An arginine projected from a strand of the YjcQ family protein of Alicyclobacillus fastidiosus, placing a positive charge beside a patch of isoleucines and valines. An antibody Fv was modelled against this site. All structures and effects described here came from prediction, and real binding may differ.

Target: MIDVAFEPYRVVKQLVEEISKAPEERNPVTAKSLGISHYDMLTTVLELERNGYITGVRYIHIDQVTHPVKVSLNNAEVTHSGLDYYRKHSAI

Starting antibody: VH: QVQLVQSGAEVKKPGSSVKVSCRASGGDFDYQVYSWVRQAPGQGLEWMGGIIPVLRTTHYAQKFQGRVTITADASTSTAYMELSSLRSEDTAVYYCARFDIRDDGSDTIKNAYLEYWGQGTLVTVSS VL: AIRMTQSPSSVSASVGDRVTITCRASQSISSYLAWYQQKPGKAPKLLIYSASSLQSGVPSRFSGSGSGTDFTLTISSLQPEDFATYYCQQYDNSPLTFGPGTKVDIK

Modelled complex:
Amino acid sequence: MIDVAFEPYRVVKQLVEEISKAPEERNPVTAKSLGISHYDMLTTVLELERNGYITGVRYIHIDQVTHPVKVSLNNAEVTHSGLDYYRKHSAI
Amino acid sequence: QVQLVQSGAEVKKPGSSVKVSCRASGGDFDYQVYSWVRQAPGQGLEWMGGIIPVLRTTHYAQKFQGRVTITADASTSTAYMELSSLRSEDTAVYYCARFDIRDDGSDTIKNAYLEYWGQGTLVTVSS
Amino acid sequence: AIRMTQSPSSVSASVGDRVTITCRASQSISSYLAWYQQKPGKAPKLLIYSASSLQSGVPSRFSGSGSGTDFTLTISSLQPEDFATYYCQQYDNSPLTFGPGTKVDIK
């Protein structure tokens, strides 16, 4: 049984599911759609990108503030290593 | 409808502290940048500092560094400003004001102009 | 900190007059300038952001112009309800700073 509260897996899983749909049928992957805090979404997405599991993330910053305040996954893609991560955690 | 409702007027003695609250309505509190601005009687506007609630990061004007603490409570949609070691020259109306972060296609937004303002809280410091 | 100045400090004008208020920044702030109106006993109200963008609900007789260091607020035809003090404010860099204000009196 996969722990559905594990945010990095949940983000990647939802991206894989939405990318598999026709473009006009895709829903945005957001903190709201995942039911997690905005801060947890930001930190989770930064971790996934740092690990090379996703690309194409758009970050919004307030000038001179290094941490992003908002994130968009609308053009994000899952990498080969991200798919391997997804498959490994889906099997468990 | 956006409203910022501040706590009531206070009379304080020199050397004490005051904590002013600012309760917000409307929108997503985490995406609202709050600023505190004061106005001494007959004087202009002075920015004291602000907070980005989603990050819990604060920025203070150097003049107030060490005396001001700005906090936010997302569960009650309330921002706070506490000013310590009060002096008579701290007598002023204290305003909260906010800017709502939005995605307008830009990757960077400037630190905020002040879209919405509270009604103000008069703090009088007298012996 | 970026110092803001305003000119004039006060002006008396008649209903229907064109009123121009200037604001200068001690260094370039690009177009990151806002204008506020404050009536006695009230909180400030945003009029203009990004130097020239009119806030929703603000009458079209208010306009802003400028970039860099020199900015102007214009009231094209002064109305009795425009009696107030006007402040510019830069938001290019922290700390946010205001001009000293321009008081507009109706003759």

Numbering ran sequentially along each chain. Each mutant was built on the template, the best design up to that point.

## Mutant 1: CDR-H2

Heavy-chain I52->M/L55->F replaced an isoleucine lying against target I62 and V65 and a leucine against target H67 and V69. The pair was predicted to make the antibody bind worse. No reliable pose emerged, perhaps because longer or bulkier side chains fitted this patch poorly.

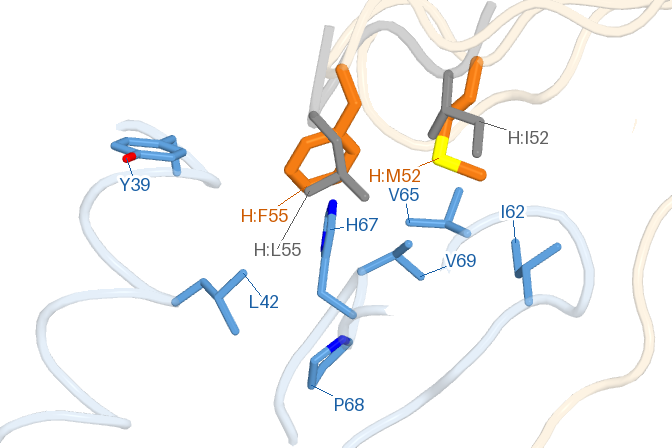
Heavy-chain I52->M/L55->F near target I62, V65, H67 and V69, with old side chains gray, new ones orange and target residues blue. Dashes in these pictures mark polar contacts in a single prediction; the discussion ignores those that don't recur across predictions.

## Mutant 2: CDR-H1 and CDR-H2

In heavy-chain Y31->F/I52->V/V54->W, the tyrosine had hydrogen-bonded to target H38 and touched K70, the isoleucine had met target I62 and V65, and the valine target H38 and V69. Predicted binding suffered. The antibody could not be placed with confidence; tryptophan may have crowded the valine's space, though no mutation was isolated.

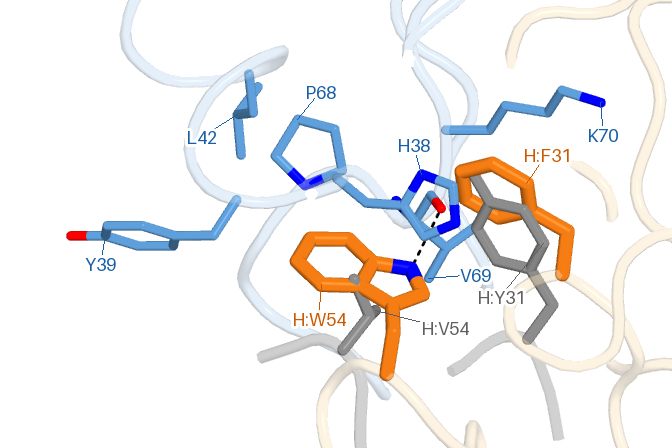
Heavy-chain Y31->F/V54->W near target H38, V69 and K70.

## Mutant 3: Around the target histidines

Heavy-chain D28->I/Y31->I/L55->W changed both hydrogen-bond partners of target H38, along with the leucine against target H67 and V69. Against the template, predicted binding was judged worse. The pose was uncertain, and either lost polarity or added bulk could have been responsible.

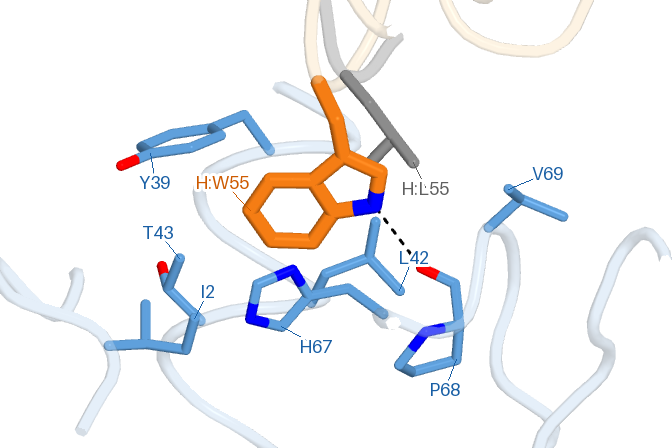
Heavy-chain L55->W near target Y39, H67 and V69.

## Mutant 4: The CDR-H3 aspartates

Heavy-chain D103->E/D107->N altered two residues salt-bridged to target R58. With both in place, predicted binding stayed about level. The bridges disappeared, but heavy-chain N107 and the backbone of heavy-chain G105 hydrogen-bonded to the arginine, which probably compensated.

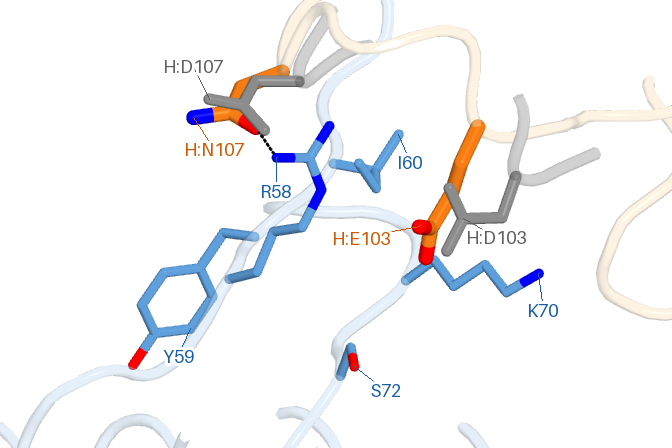
Heavy-chain D103->E/D107->N near target R58 and I60.

## Mutant 5: Two branched side chains

Heavy-chain V54->T/I109->Y replaced the valine against target H38 and V69, and an isoleucine that rested on target I62 while its backbone bonded to H61 and D63. The model indicated impaired binding. It found no dependable pose, suggesting that a hydroxyl or a large ring was unwelcome at these nonpolar contacts.

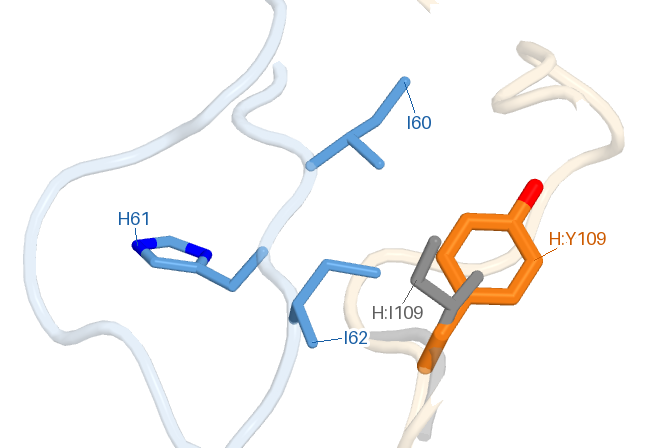
Heavy-chain I109->Y near target I60, H61 and I62.

## Mutant 6: An aspartate in each chain

Heavy-chain D107->N was combined with light-chain D92->Y. The former aspartate had bridged to target R58, while the latter only grazed target D63. In short, binding was expected to change little. The asparagine lay against the arginine and kept the backbone bond to target H61, again suggesting that this charge was dispensable.

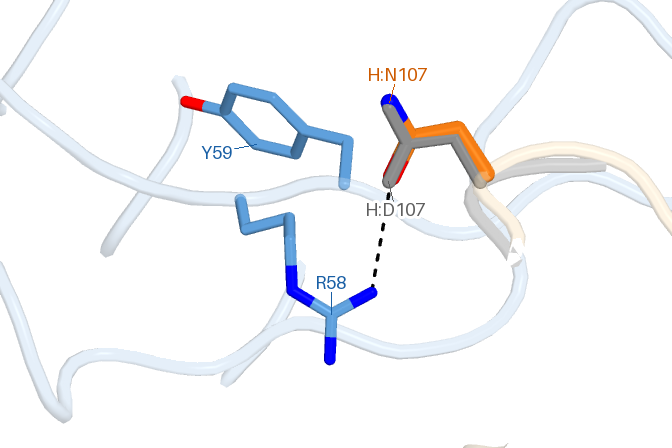
Heavy-chain D107->N near target R58 and Y59.

## Mutant 7: A proline and a threonine

Heavy-chain P53->T/T108->H changed a proline without steady target contact and a threonine resting on target D63. The pair was predicted to make the antibody bind better, and this mutant became the template. The histidine hydrogen-bonded to target D63, while heavy-chain L55, T57 and H59 gained contacts with target Y39, V65 and Q64, respectively. Removing the proline may have let CDR-H2 settle closer, but the two contributions could not be separated.

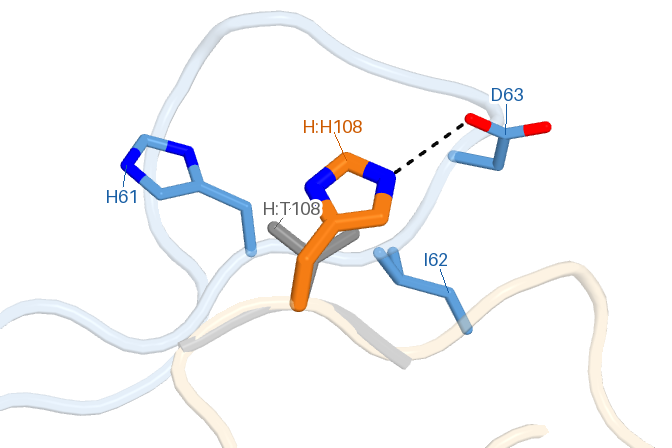
Heavy-chain T108->H near target H61, I62 and D63.

## Mutant 8: Acid and amide exchanged

In heavy-chain D28->N/N111->D, the aspartate had touched and hydrogen-bonded to target H38, and the asparagine had brushed target D63 and Q64. Modelled binding suffered. Heavy-chain N28 kept only the hydrogen bond, and D111 formed one with target Q64. Placing an acid near target D63 may have cost more than that bond returned.

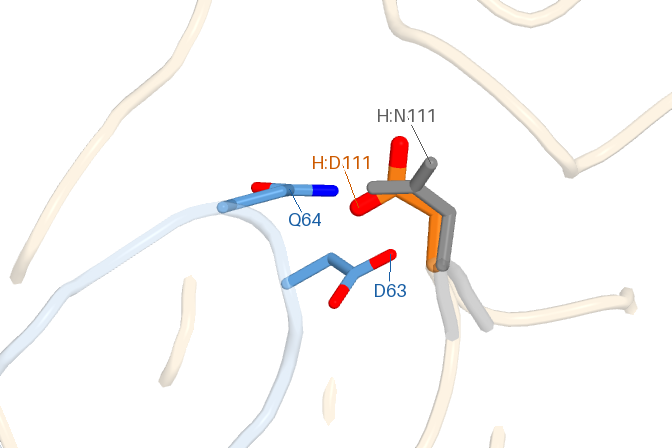
Heavy-chain N111->D near target D63 and Q64.

## Mutant 9: Two lysines

Heavy-chain D30->K/R102->K replaced an aspartate against target H38 and an arginine skimming target I60 and K70. Compared with the template, predicted binding was weaker. Heavy-chain K30 still touched the histidine, but heavy-chain Y31 lost its hydrogen bond there. Added positive charge near target H38 and K70 was a possible cause.

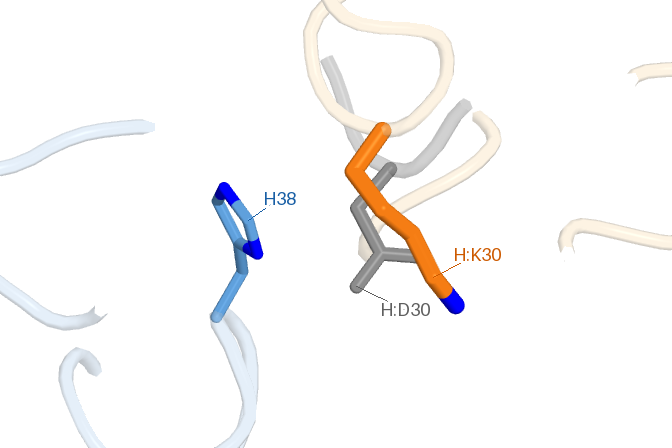
Heavy-chain D30->K near target H38.

## Mutant 10: CDR-H1 and the CDR-H3 tip

In heavy-chain D30->G/D103->E/G105->T, the first aspartate had touched target H38, the second had engaged target R58 and I60, and the glycine had barely reached R58. With these in place, predicted binding rose, and the mutant became the template.

The glutamate hydrogen-bonded to target S72 and N74, and backbone bonds joined both it and the threonine to target R58. Heavy-chain I101 gained contacts with target I60 and K70. This wider network plausibly outweighed looser contact at target H38, although D103->E had brought no gain in mutant 4 and could not be credited alone.

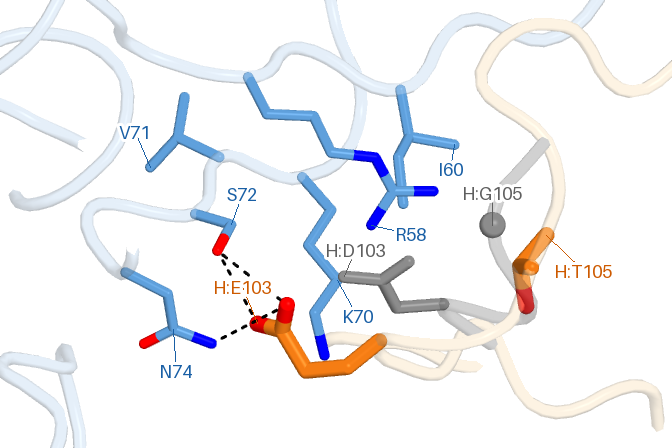
Heavy-chain D103->E/G105->T near target R58, S72 and N74.

## Mutant 11: CDR-H3 and CDR-L1

Heavy-chain F99->Y/K110->S accompanied light-chain S30->K. Only the original lysine had steady target contact, including a salt bridge to target D63. The model indicated severely impaired binding. No trustworthy pose remained; losing the charge pair was a plausible cause, though the other mutations may have contributed.

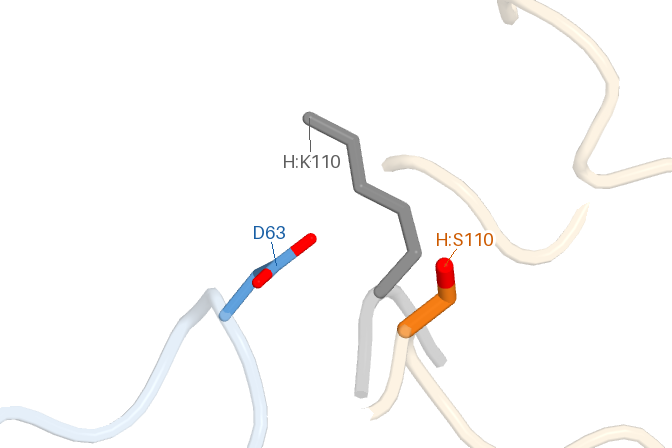
Heavy-chain K110->S near target D63.

## Mutant 12: Two nonpolar replacements

Heavy-chain I52->F/T105->L changed an isoleucine now against target Q64, V65 and V69, and a threonine backbone-bonded to target R58. The expectation, in brief, was worse binding. The backbone bond survived and the phenylalanine reached target L42, but heavy-chain V54 and L55 lost contact with target V69 and V65, respectively. The ring may have displaced its neighbours.

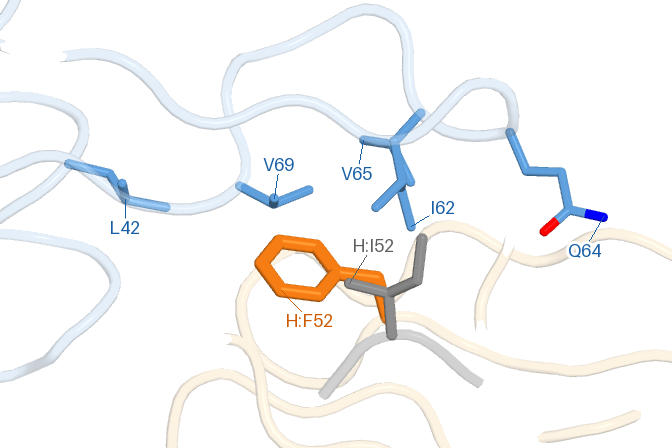
Heavy-chain I52->F near target L42, V65 and V69.

## Mutant 13: Adjacent CDR-H3 residues

In heavy-chain I101->T/R102->I, the isoleucine had nestled against target I60, V69 and K70, while the arginine was peripheral. The pair was predicted to make the antibody bind far worse. Its placement became uncertain, perhaps because the smaller, polar threonine could not cover that nonpolar surface.

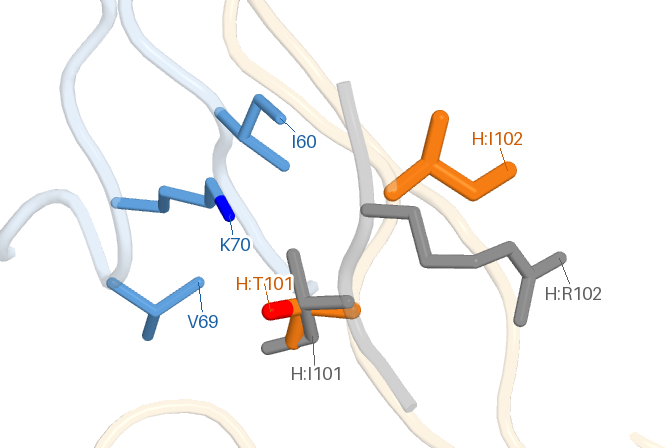
Heavy-chain I101->T/R102->I, laid onto the template's pose, near target I60, V69 and K70.

## Mutant 14: Two added acids

Heavy-chain F29->D/S106->E replaced a phenylalanine without steady target contact and a serine grazing target R58 and I60. Predicted binding improved, and both mutations entered the template. Neither acid made a firm contact; heavy-chain Y31 reached target V69 while some other contacts lapsed. The contacts did not explain the gain, though longer-range attraction to target R58 and K70 might have.

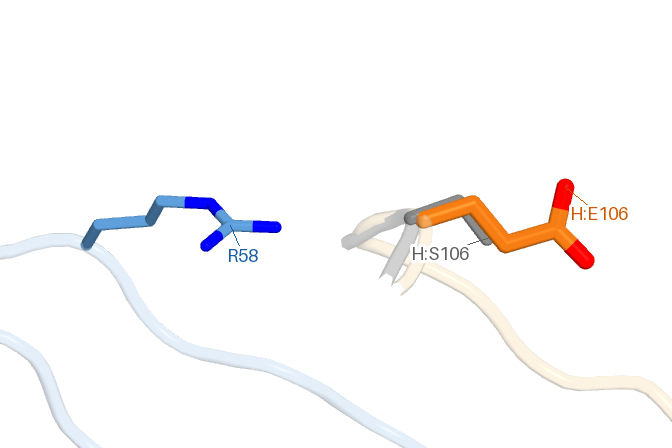
Heavy-chain S106->E near target R58.

## Mutant 15: The CDR-H3 isoleucines

Heavy-chain I101->P/I109->L changed the residues against target I60, V69 and K70 and against target I60 and I62, respectively. Relative to the template, predicted binding was judged far worse. Both positions lost target I60, and the proline also lost V69. Backbone bonds persisted and new ones appeared, suggesting that they could not replace a close nonpolar fit.

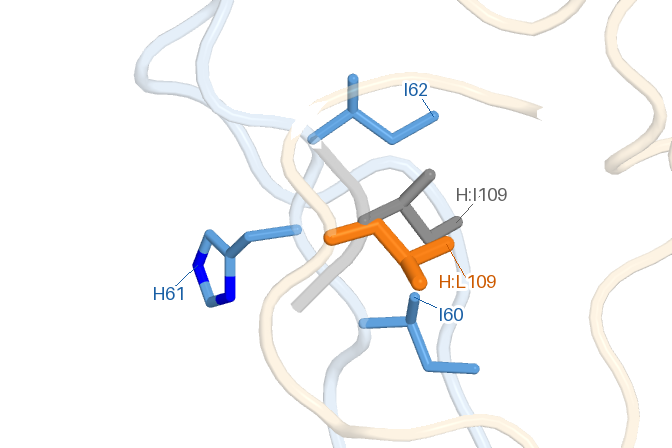
Heavy-chain I109->L near target I60, H61 and I62.

## Mutant 16: The interface margins

Heavy-chain E106->S/A112->I came with light-chain S30->K. The glutamate had skimmed target R58 and I60, the alanine target I62, and the serine had no steady contact. With all three in place, predicted binding fell sharply. The replacements remained peripheral, while heavy-chain T57 lost target V65 and heavy-chain E103 its bond to target N74. These modest shifts hardly explained the drop, and the added net positive charge may have mattered.

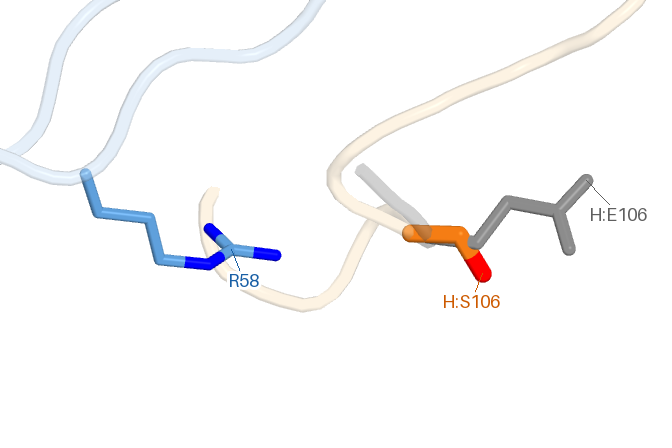
Heavy-chain E106->S near target R58.

## Mutant 17: A tyrosine and an arginine

Heavy-chain Y31->Q/R102->K replaced the ring against target H38, V69 and K70, and the arginine skimming target I60 and K70. The model indicated essentially unaltered binding, so the template stood. Glutamine gave up target V69 but hydrogen-bonded to H38 and K70, apparently an even trade.

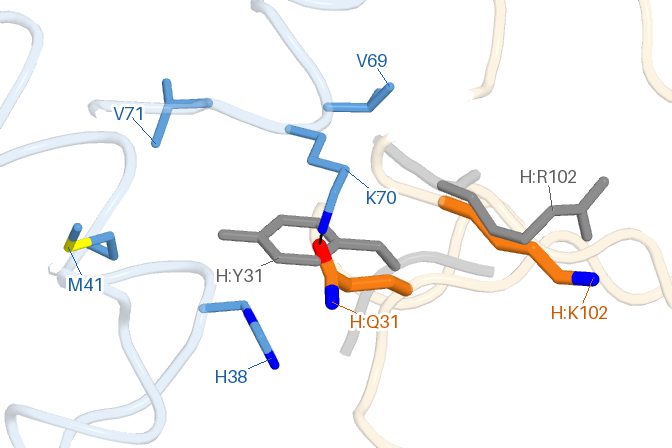
Heavy-chain Y31->Q/R102->K near target H38, V69 and K70.

## Mutant 18: Conservative exchanges

In heavy-chain L55->I/R102->K/D107->E, the leucine had touched target Y39, V65 and H67, the arginine had been peripheral, and the aspartate had bridged to target R58. The prediction, put briefly, was worse binding. Those contacts survived, and heavy-chain D29 even gained a salt bridge to target K70, leaving the decline unexplained.

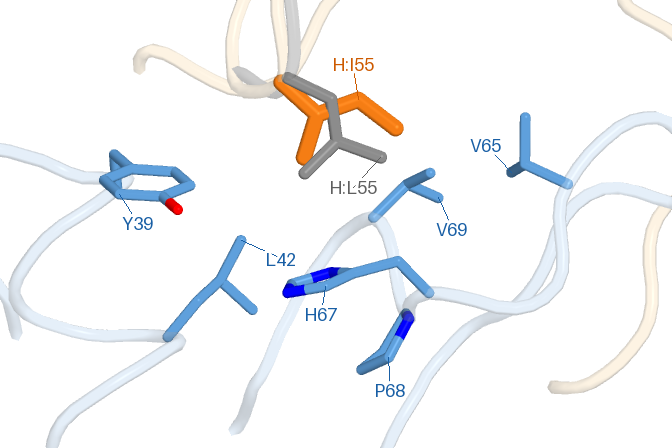
Heavy-chain L55->I near target Y39, V65 and H67.

## What the target favored

The best design was mutant 14, carrying heavy-chain F29->D/D30->G/P53->T/D103->E/G105->T/S106->E/T108->H. It had a confidently modelled interface and was predicted to bind far better than the starting antibody.

Final antibody: VH: QVQLVQSGAEVKKPGSSVKVSCRASGGDDGYQVYSWVRQAPGQGLEWMGGIITVLRTTHYAQKFQGRVTITADASTSTAYMELSSLRSEDTAVYYCARFDIREDTEDHIKNAYLEYWGQGTLVTVSS VL: AIRMTQSPSSVSASVGDRVTITCRASQSISSYLAWYQQKPGKAPKLLIYSASSLQSGVPSRFSGSGSGTDFTLTISSLQPEDFATYYCQQYDNSPLTFGPGTKVDIK

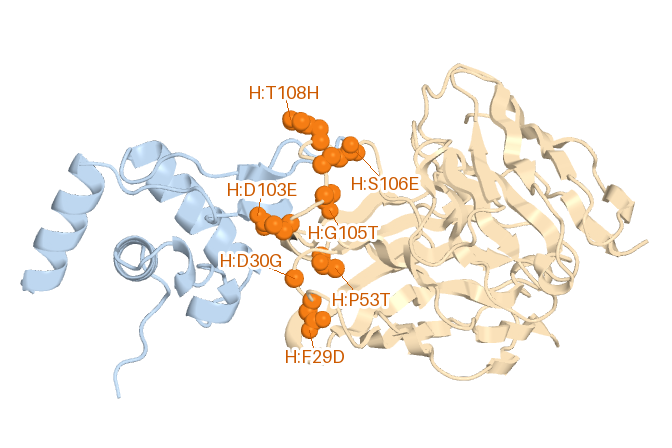
The final complex, with the target pale blue, the antibody pale orange and side chains differing from the start as orange spheres.

The predictions favored branched aliphatic side chains at the centre: heavy-chain I101 and I109 over target I60, I62 and V69, and heavy-chain I52, V54 and L55 over target Y39, V65 and V69. Around them, they favored polar partners: acids near target R58, with heavy-chain E103 also reaching S72 and N74, and heavy-chain K110 and H108 beside target D63. Asparagine was tolerated at heavy-chain position 107, and glutamine at 31.

Because mutations always came in groups, the cautions were inferences. The predictions argued against aromatic, polar or even closely related replacements in the aliphatic core, against removing the lysine paired with target D63, and against adding positive charge at the margins.